Designing a minibinder against a Marinicella DUF3240 domain-containing protein

Target sequence: MNDPQLLTIIIPLSMKNTLVDVLMAYQDISGFTMTKVAGFSRRHSQYNIKEQVAGYQNFFRIEVALSRVQVKPLLQHLCQFKDRFPLRYWLLPLTDTGVIDPDSDCQAMDQDLPQSEDHHITKDSN

Starting binder sequence: SPPPEAGLSPFDLDLLRAMLRNASSAEQVLEYFQVMAADSDPEEAARYRRLAAALRVLWREYRQ

In silico complex, binder last:
Amino acid sequence: MNDPQLLTIIIPLSMKNTLVDVLMAYQDISGFTMTKVAGFSRRHSQYNIKEQVAGYQNFFRIEVALSRVQVKPLLQHLCQFKDRFPLRYWLLPLTDTGVIDPDSDCQAMDQDLPQSEDHHITKDSN
Amino acid sequence: SPPPEAGLSPFDLDLLRAMLRNASSAEQVLEYFQVMAADSDPEEAARYRRLAAALRVLWREYRQ
């Protein structure tokens, strides 16, 4: 993945199915994770009555790891739904991203480990 | 017999068209609809069941 980004999206719980449906149908993302979170939003009038009364609200956080060139097309796609629900988002650059699977070269990953000990361990349990 | 799109909103039809175009397998999308139906209230569960029924017909016609 070139120039990896983390796109984080925050929505009211009532809009979870709609957003997850849209992401499941979208091309060119490898996947997303989702988590229920609590937070405060000054734009309470755009949420359901239960969330407006509670003061602090429950939201759904969705995280998508994608390349920088994929960000604008996805945000433009999500703009088609701007009248159904507001969404808050932000981008964080990622230093790196990857998948560990049976084909992974774990020796390359170990090169980033501290090299404070370069002698072999001779202790055995017998 | 009713068409596979019966009882689906314009949003639902656009969703199905996107899934027919982009999904790697029908089984993956059907599993998603089944999970969402189980995790939803009765009205949303019924919606996901209609989506699944429509996908089964349209996948055979569109993606054969």
């Amino acid at each position: 993945m070139n120039d990896p980004q983390l796109l984080t999206i925050i929505i009211p719980l009532s809009m979870k199915n709609t957003l997850v449906d849209v992401l499941m149908a979208y091309q060119d993302i490898s996947g997303f994770t989702m988590t229920k979170v609590a937070g405060f939003s000054r734009r309470h009038s755009q949420y359901n009555i239960k969330e407006q009364v509670a003061g602090y609200q429950n939201f759904f956080r969705i995280e998508v790891a994608l390349s920088r060139v994929q960000v604008k097309p996805l945000l433009q796609h999500l703009c088609q739904f701007k009248d159904r629900f507001p969404l808050r988002y932000w981008l964080l650059p990622l230093t790196d991203t990857g998948v560990i699977d049976p084909d992974s070269d774990c020796q390359a990953m170990d090169q980033d480990l501290p090299q404070s000990e370069d002698h072999h361990i001779t202790k055995d349990s017998n | 017999s009713p068409p596979p799109e019966a009882g689906l909103s314009p949003f639902d039809l656009d969703l199905l068209r996107a899934m027919l175009r982009n999904a790697s397998s029908a089984e993956q999308v059907l599993e998603y609809f089944q999970v969402m139906a189980a995790d939803s209230d009765p009205e949303e569960a019924a919606r996901y069941r209609r989506l699944a029924a429509a996908l089964r017909v349209l996948w055979r016609e569109y993606r054969q």

The target was a DUF3240 domain-containing protein from Marinicella, possibly a single domain of it, and the binder had 64 residues in three helices. The site lay along the target helix carrying N17 to Y26, the loop residue Q27, and a second helical stretch from H77 to R84. All structures and binding effects described here were predicted by computation, and none was measured.

Each design was made from the current lead, meaning the best design so far, and compared with it. Substitutions always refer to the binder.

The first design was Y32R/D39R/Y48E. In the starting binder, Y32 lay against target V20, D21 and M24, both Y32 and Y48 hydrogen-bonded to target D21, and D39 grazed target K16. Predicted affinity was much lower, and the complex could not be modelled reliably. Losing the tyrosines and placing a glutamate beside the acidic D21 were plausible causes, though the substitutions were not separated.

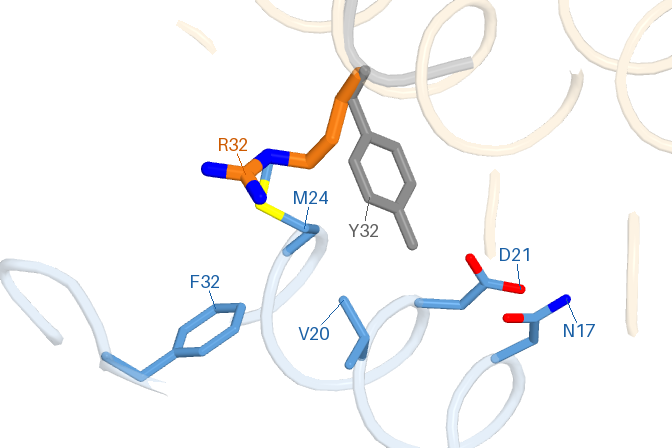
Binder Y32R laid onto the earlier pose near target N17, V20, D21, M24 and F32, with the old side chain gray, the new one orange and target residues blue. The close-ups each come from a single predicted structure, whose polar contacts are dashed; the description keeps to bonds found in a majority of the models.

A18G/Y32D changed the same tyrosine along with binder A18, which lightly touched target A25. The pair was predicted to be severely damaging and gave no dependable binding mode. Aspartate probably could not cover target V20 and M24 and would repel D21, while glycine may have loosened the binder's first helix.

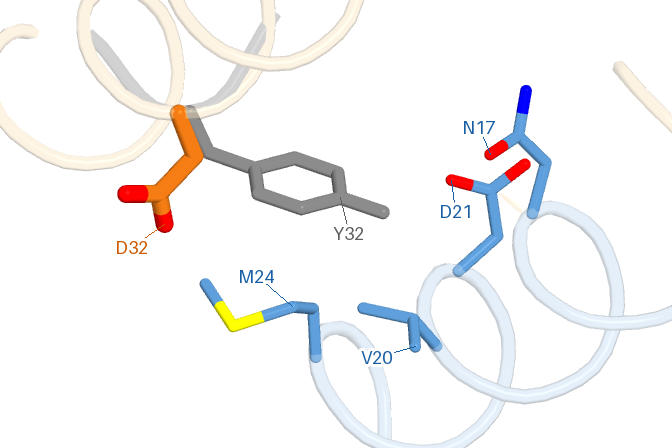
Binder Y32D overlaid on the earlier pose, with target N17, V20, D21 and M24.

S25E replaced a binder loop serine that had no consistent contact with the target. Predicted affinity was lower, and the binder's placement became uncertain. The contacts did not explain this result.

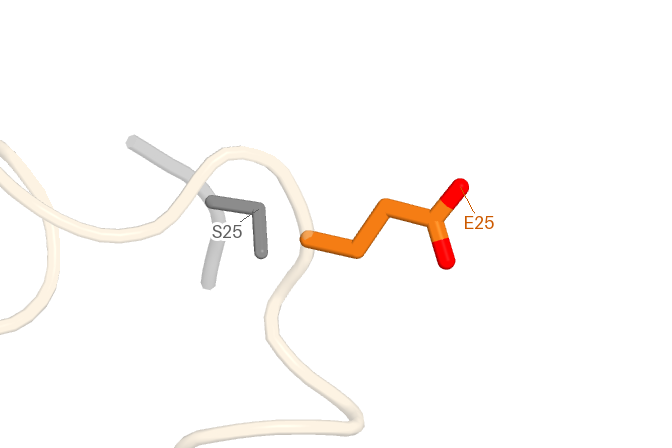
Binder S25E, with no target residue near enough to draw.

A18Y/D39I/E44R altered three binder residues at the fringe of the interface, which brushed target A25, K16 and N17, respectively. This design had far lower predicted affinity and no credible docked arrangement. A tyrosine may have been too large for the space beside target A25, but either of the other substitutions could have contributed.

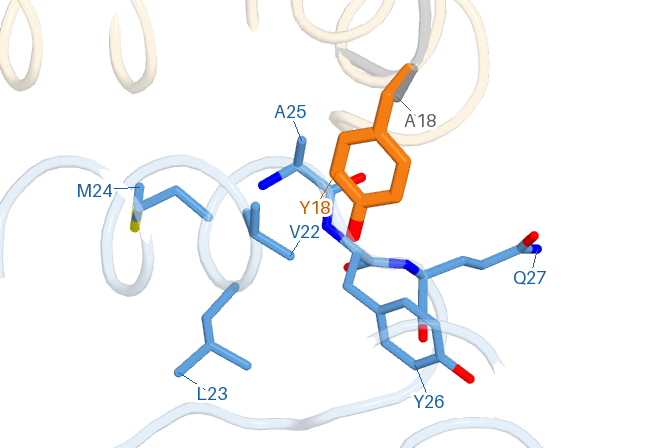
Binder A18Y superimposed on the earlier pose, beside target V22, L23, M24, A25, Y26 and Q27.

E44A shortened the third-helix glutamate that just reached target N17. The substitution was predicted to be tolerated, with essentially no change, so the starting binder remained the current lead. A44 made no lasting target contact. Elsewhere, binder L15 gained packing against target V22 and F81, and binder R21 a hydrogen bond to target Q80, without a net benefit. The glutamate seemed dispensable in this background.

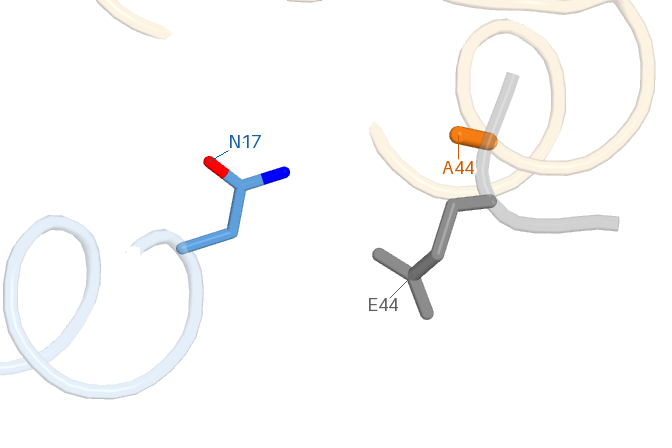
Binder E44A next to target N17.

R17A removed an arginine from the binder's first helix that had no stable partner on the target. Predicted affinity was higher, and this design became the current lead. A17 did not engage the target either, so the contacts offered no explanation. Alanine's strong preference for helices might have helped indirectly.

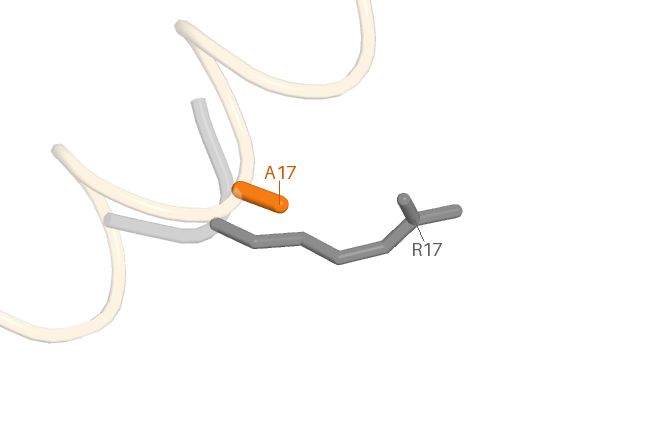
Binder R17A, with no target residue within drawing range.

Next came L15M/M19R/R47Q. Binder L15 rested on target D21, M19 covered target M24 and A25, and R47 formed a salt bridge with target D21. The combination was predicted to be highly damaging, and no reliable complex emerged. It put a charge on a nonpolar patch and took one away from beside D21, either of which could have been costly.

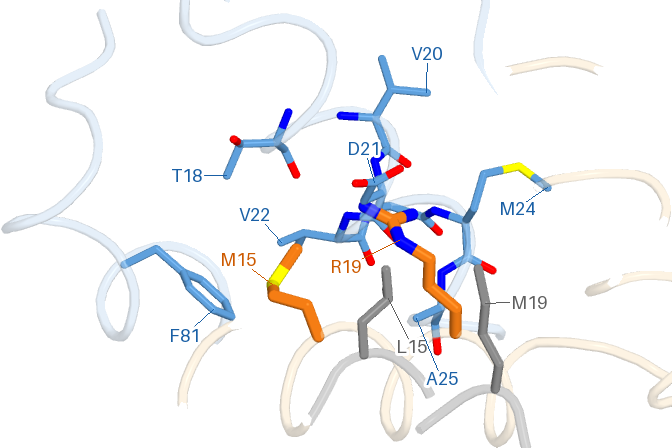
Binder M19R and L15M laid onto the earlier pose, with target T18, V20, D21, V22, L23, M24, A25 and F81.

E44I returned to binder E44, which in the current lead hydrogen-bonded to target N17. Predicted affinity was much lower, with no well-defined binding position. Isoleucine cannot make that bond, but neither could the alanine tolerated earlier. Its branched, nonpolar shape may have suited this polar helical position poorly, or the bond may have mattered more after R17A.

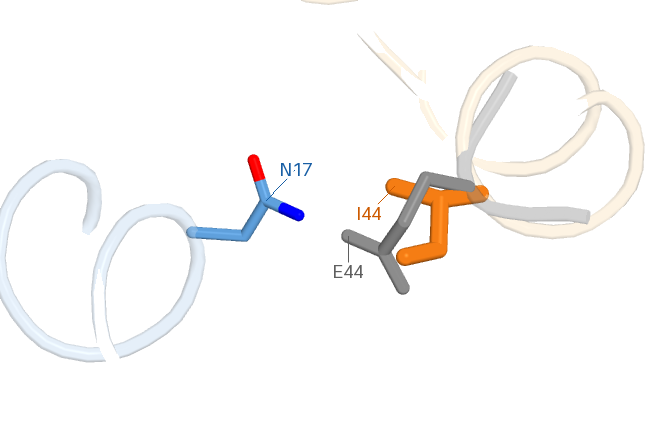
Binder E44I beside target N17.

L15S/M36V shrank binder L15, which sat against target D21, and binder M36, which leaned on target N17 and V20. The result was a far lower predicted affinity and an unresolved binding mode. Both shorter side chains probably left gaps at the interface, and both favor helices less than the residues they replaced.

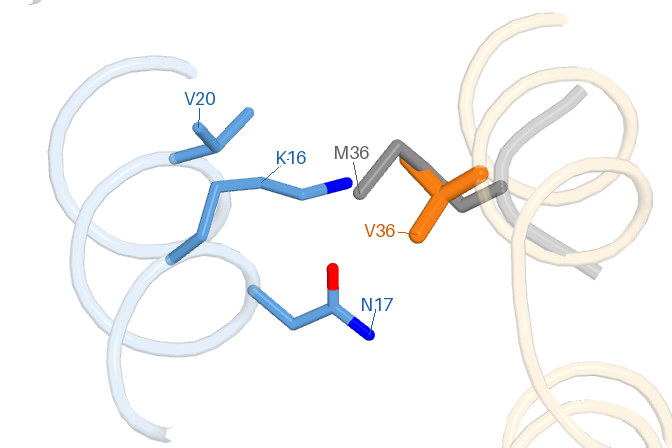
Binder M36V overlaid on the earlier pose near target K16, N17 and V20.

In F11Y/M19V/A23L, the original F11 nestled among target T18, V22, F81 and R84, M19 lay over target M24 and A25, and the loop residue A23 had no regular target contact. Together the substitutions were predicted to be very damaging, and the binder could not be placed with confidence. Burying a tyrosine hydroxyl or losing methionine's reach could each have been responsible.

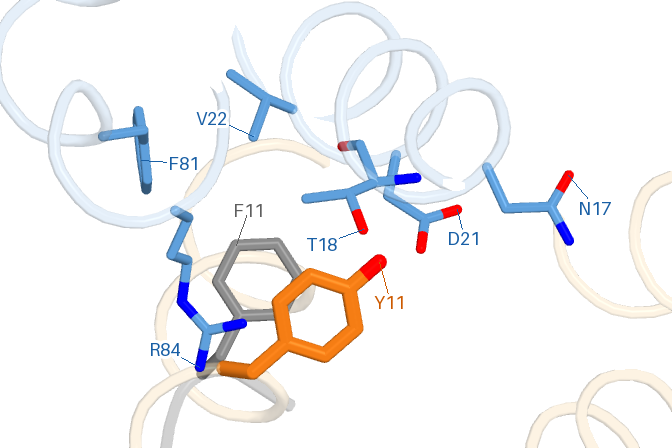
Binder F11Y superimposed on the earlier pose among target N17, T18, D21, V22, F81 and R84.

F11M/E44K exchanged that same phenylalanine for a flexible side chain and reversed the charge of the glutamate bonded to target N17. Predicted affinity came out much lower, without a trustworthy model of the complex. Methionine may have filled the space by target V22 and F81 less well than a ring, but E44I had shown that changing binder position 44 alone could cause a large predicted loss.

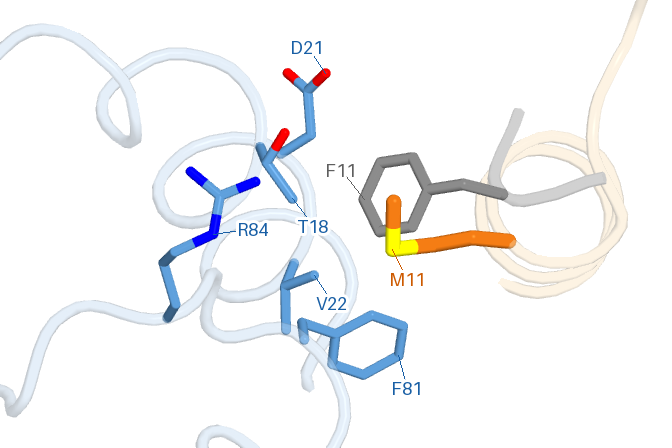
Binder F11M with target T18, D21, V22, F81 and R84.

A38E added a charge to the binder's second helix, where alanine had made no persistent target contact. It was predicted to be damaging. E38 found no target partner either, leaving the loss unexplained by contacts.

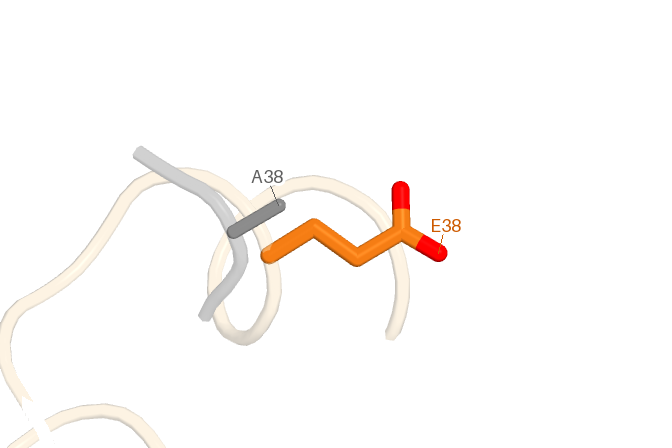
Binder A38E, with no target residue close enough to show.

D14R/M19F/L55F changed binder M19, on target M24 and A25, together with binder D14 and L55, neither of which steadily touched the target. The design was predicted to be advantageous and became the current lead, with R17A retained. R14 formed a salt bridge with target D83 and a hydrogen bond to the backbone of target Q80, F19 kept the packing on M24 and A25, and F55 stayed out of the interface.

Binder L15 and Y32 also gained packing on target V22 and D21, respectively, and binder R21 bonded to target Q80. Meanwhile, binder D39 lost a salt bridge to target K16, and binder S40 and Y48 lost their hydrogen bond and packing with target N17. Better charge pairing and a broader nonpolar surface were both possible reasons for the gain, and this design could not distinguish them.

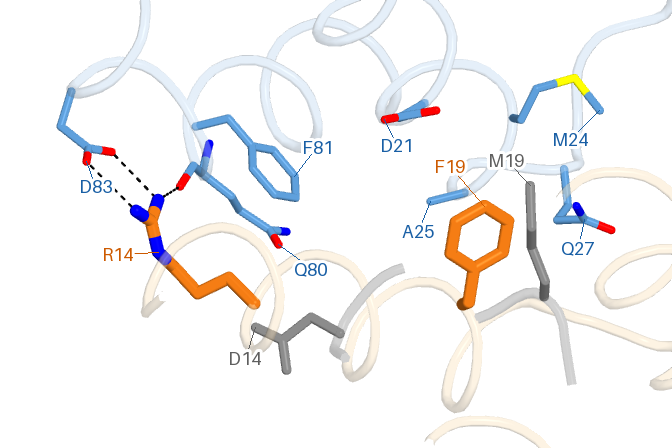
Binder M19F and D14R with target D21, M24, A25, Q27, Q80, F81 and D83.

L15Y/F19N/R21L reworked the binder's first helix, where L15 touched target D21 and V22, F19 covered target M24 and A25, and R21 hydrogen-bonded to target Q80. Predicted affinity was far lower, and no convincing complex was found. Tyrosine may have crowded the interface, asparagine was probably too small and polar for its patch, and a leucine side chain cannot hydrogen-bond.

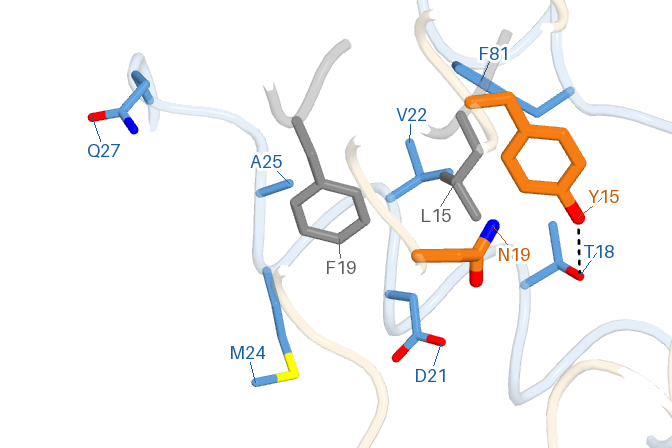
Binder L15Y and F19N with target T18, D21, V22, M24, A25, Q27 and F81.

F11Q/N22K replaced the ring seated among target T18, V22, F81 and R84, and the asparagine that bonded to the backbone of target A25 and lay against Q27. The pair was predicted to be strongly damaging. Q11 retained only target F81, while K22 bonded to the backbone of target M24 and rested on A25 and Y26. Binder Y48 picked up packing on target N17, but the R14 salt bridge to target D83, the L15 contact with target V22 and the R21 bond to target Q80 disappeared. The new contacts apparently could not make up for a less well seated first helix.

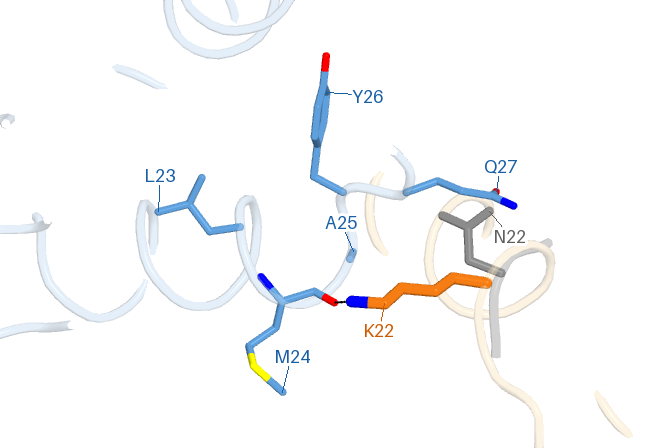
Binder N22K, with the old binder laid onto the new pose, near target L23, M24, A25, Y26 and Q27.

R14D/A17R restored two starting residues, replacing the arginine that engaged target Q80 and D83 and an alanine with no steady partner. The reversal was predicted to be tolerated, with affinity about unchanged, and the current lead kept R14 and A17. D14 only grazed target F81, and R17 stayed clear of the target. This suggested that the salt bridge added little and that M19F/L55F could sustain the improvement. The earlier benefit of R17A was not evident here, although the two reversals could have offset each other.

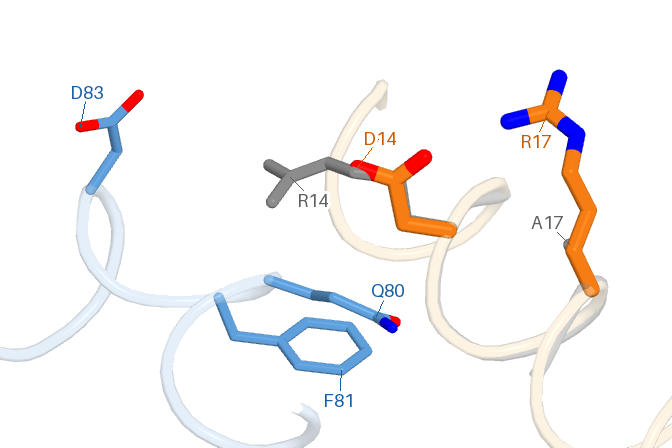
Binder R14D and A17R with target Q80, F81 and D83.

A18L/N22Q/E44A followed. Binder A18 lightly touched target A25, H77 and F81, N22 held the backbone of target A25 and touched Q27, and E44 skimmed target N17. Predicted affinity was much lower. L18 pressed against target H77 and F81, Q22 kept the Q27 packing but traded the A25 bond for a backbone hydrogen bond with Q27, and A44 remained marginal. Binder R14 gained packing on target F81, while L15 lost target V22 and R21 lost target Q80. Since E44A alone had been tolerated earlier, the added bulk at binder positions 18 and 22 was the likelier cause.

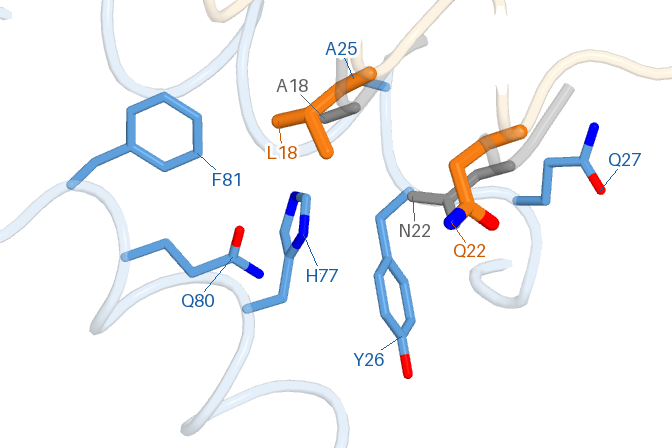
Binder N22Q and A18L with target A25, Y26, Q27, H77, Q80 and F81.

S40N/Y62S changed a loop serine that scarcely reached target N17 and a third-helix tyrosine with no sustained target contact. Predicted affinity was higher, making this the current lead. N40 hydrogen-bonded to target N17, while S62 remained outside the interface. The longer amide plausibly bridged the gap better than serine, though a contribution from Y62S could not be excluded.

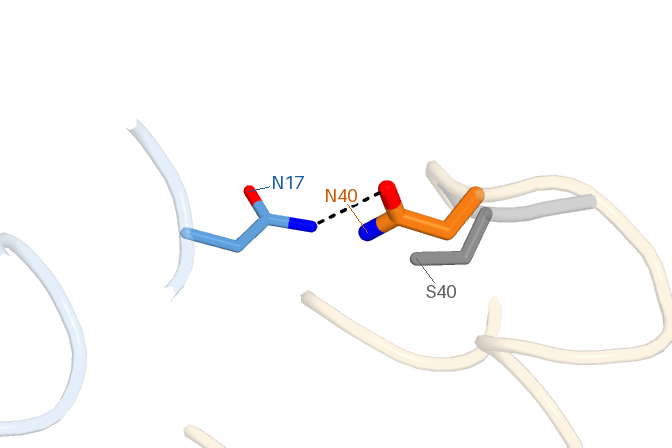
Binder S40N beside target N17.

That design was the best overall. It carried D14R/R17A/M19F/S40N/L55F/Y62S, had a confidently modelled interface, and had far higher predicted affinity than the starting binder.

Final binder sequence: SPPPEAGLSPFDLRLLAAFLRNASSAEQVLEYFQVMAADNDPEEAARYRRLAAAFRVLWRESRQ

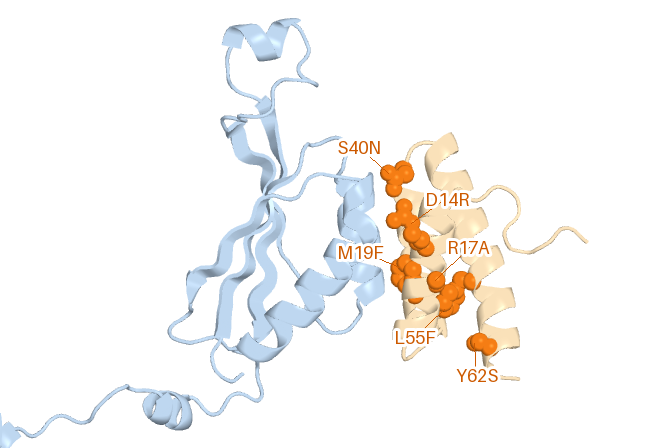
The whole final complex, with the target pale blue, the binder pale orange and side chains that differ from the start as orange spheres.

For this target, the predictions favored nonpolar packing from the binder's first helix: phenylalanine at 11 among target T18, V22, F81 and R84, leucine at 15 against target D21 and V22, and phenylalanine or methionine at 19 over target M24 and A25. They also favored surrounding target D21 with hydrogen-bond donors and positive charge, supplied by binder Y32, Y48 and R47. At the edges, the best design used asparagines at binder 22 and 40 to bond to the target A25 backbone and N17. Binder R14 and R21 reached target D83 and Q80, although R14 appeared replaceable.

The predictions disfavored designs that put acidic residues beside target D21, made the main packing residues small or polar, or enlarged binder positions 18 and 22, though that evidence came from combined substitutions. At binder 44, glutamate or alanine was acceptable and isoleucine was one to avoid. Glutamate at binder 25 or 38 also lowered predicted affinity, even though neither position had a steady partner on the target.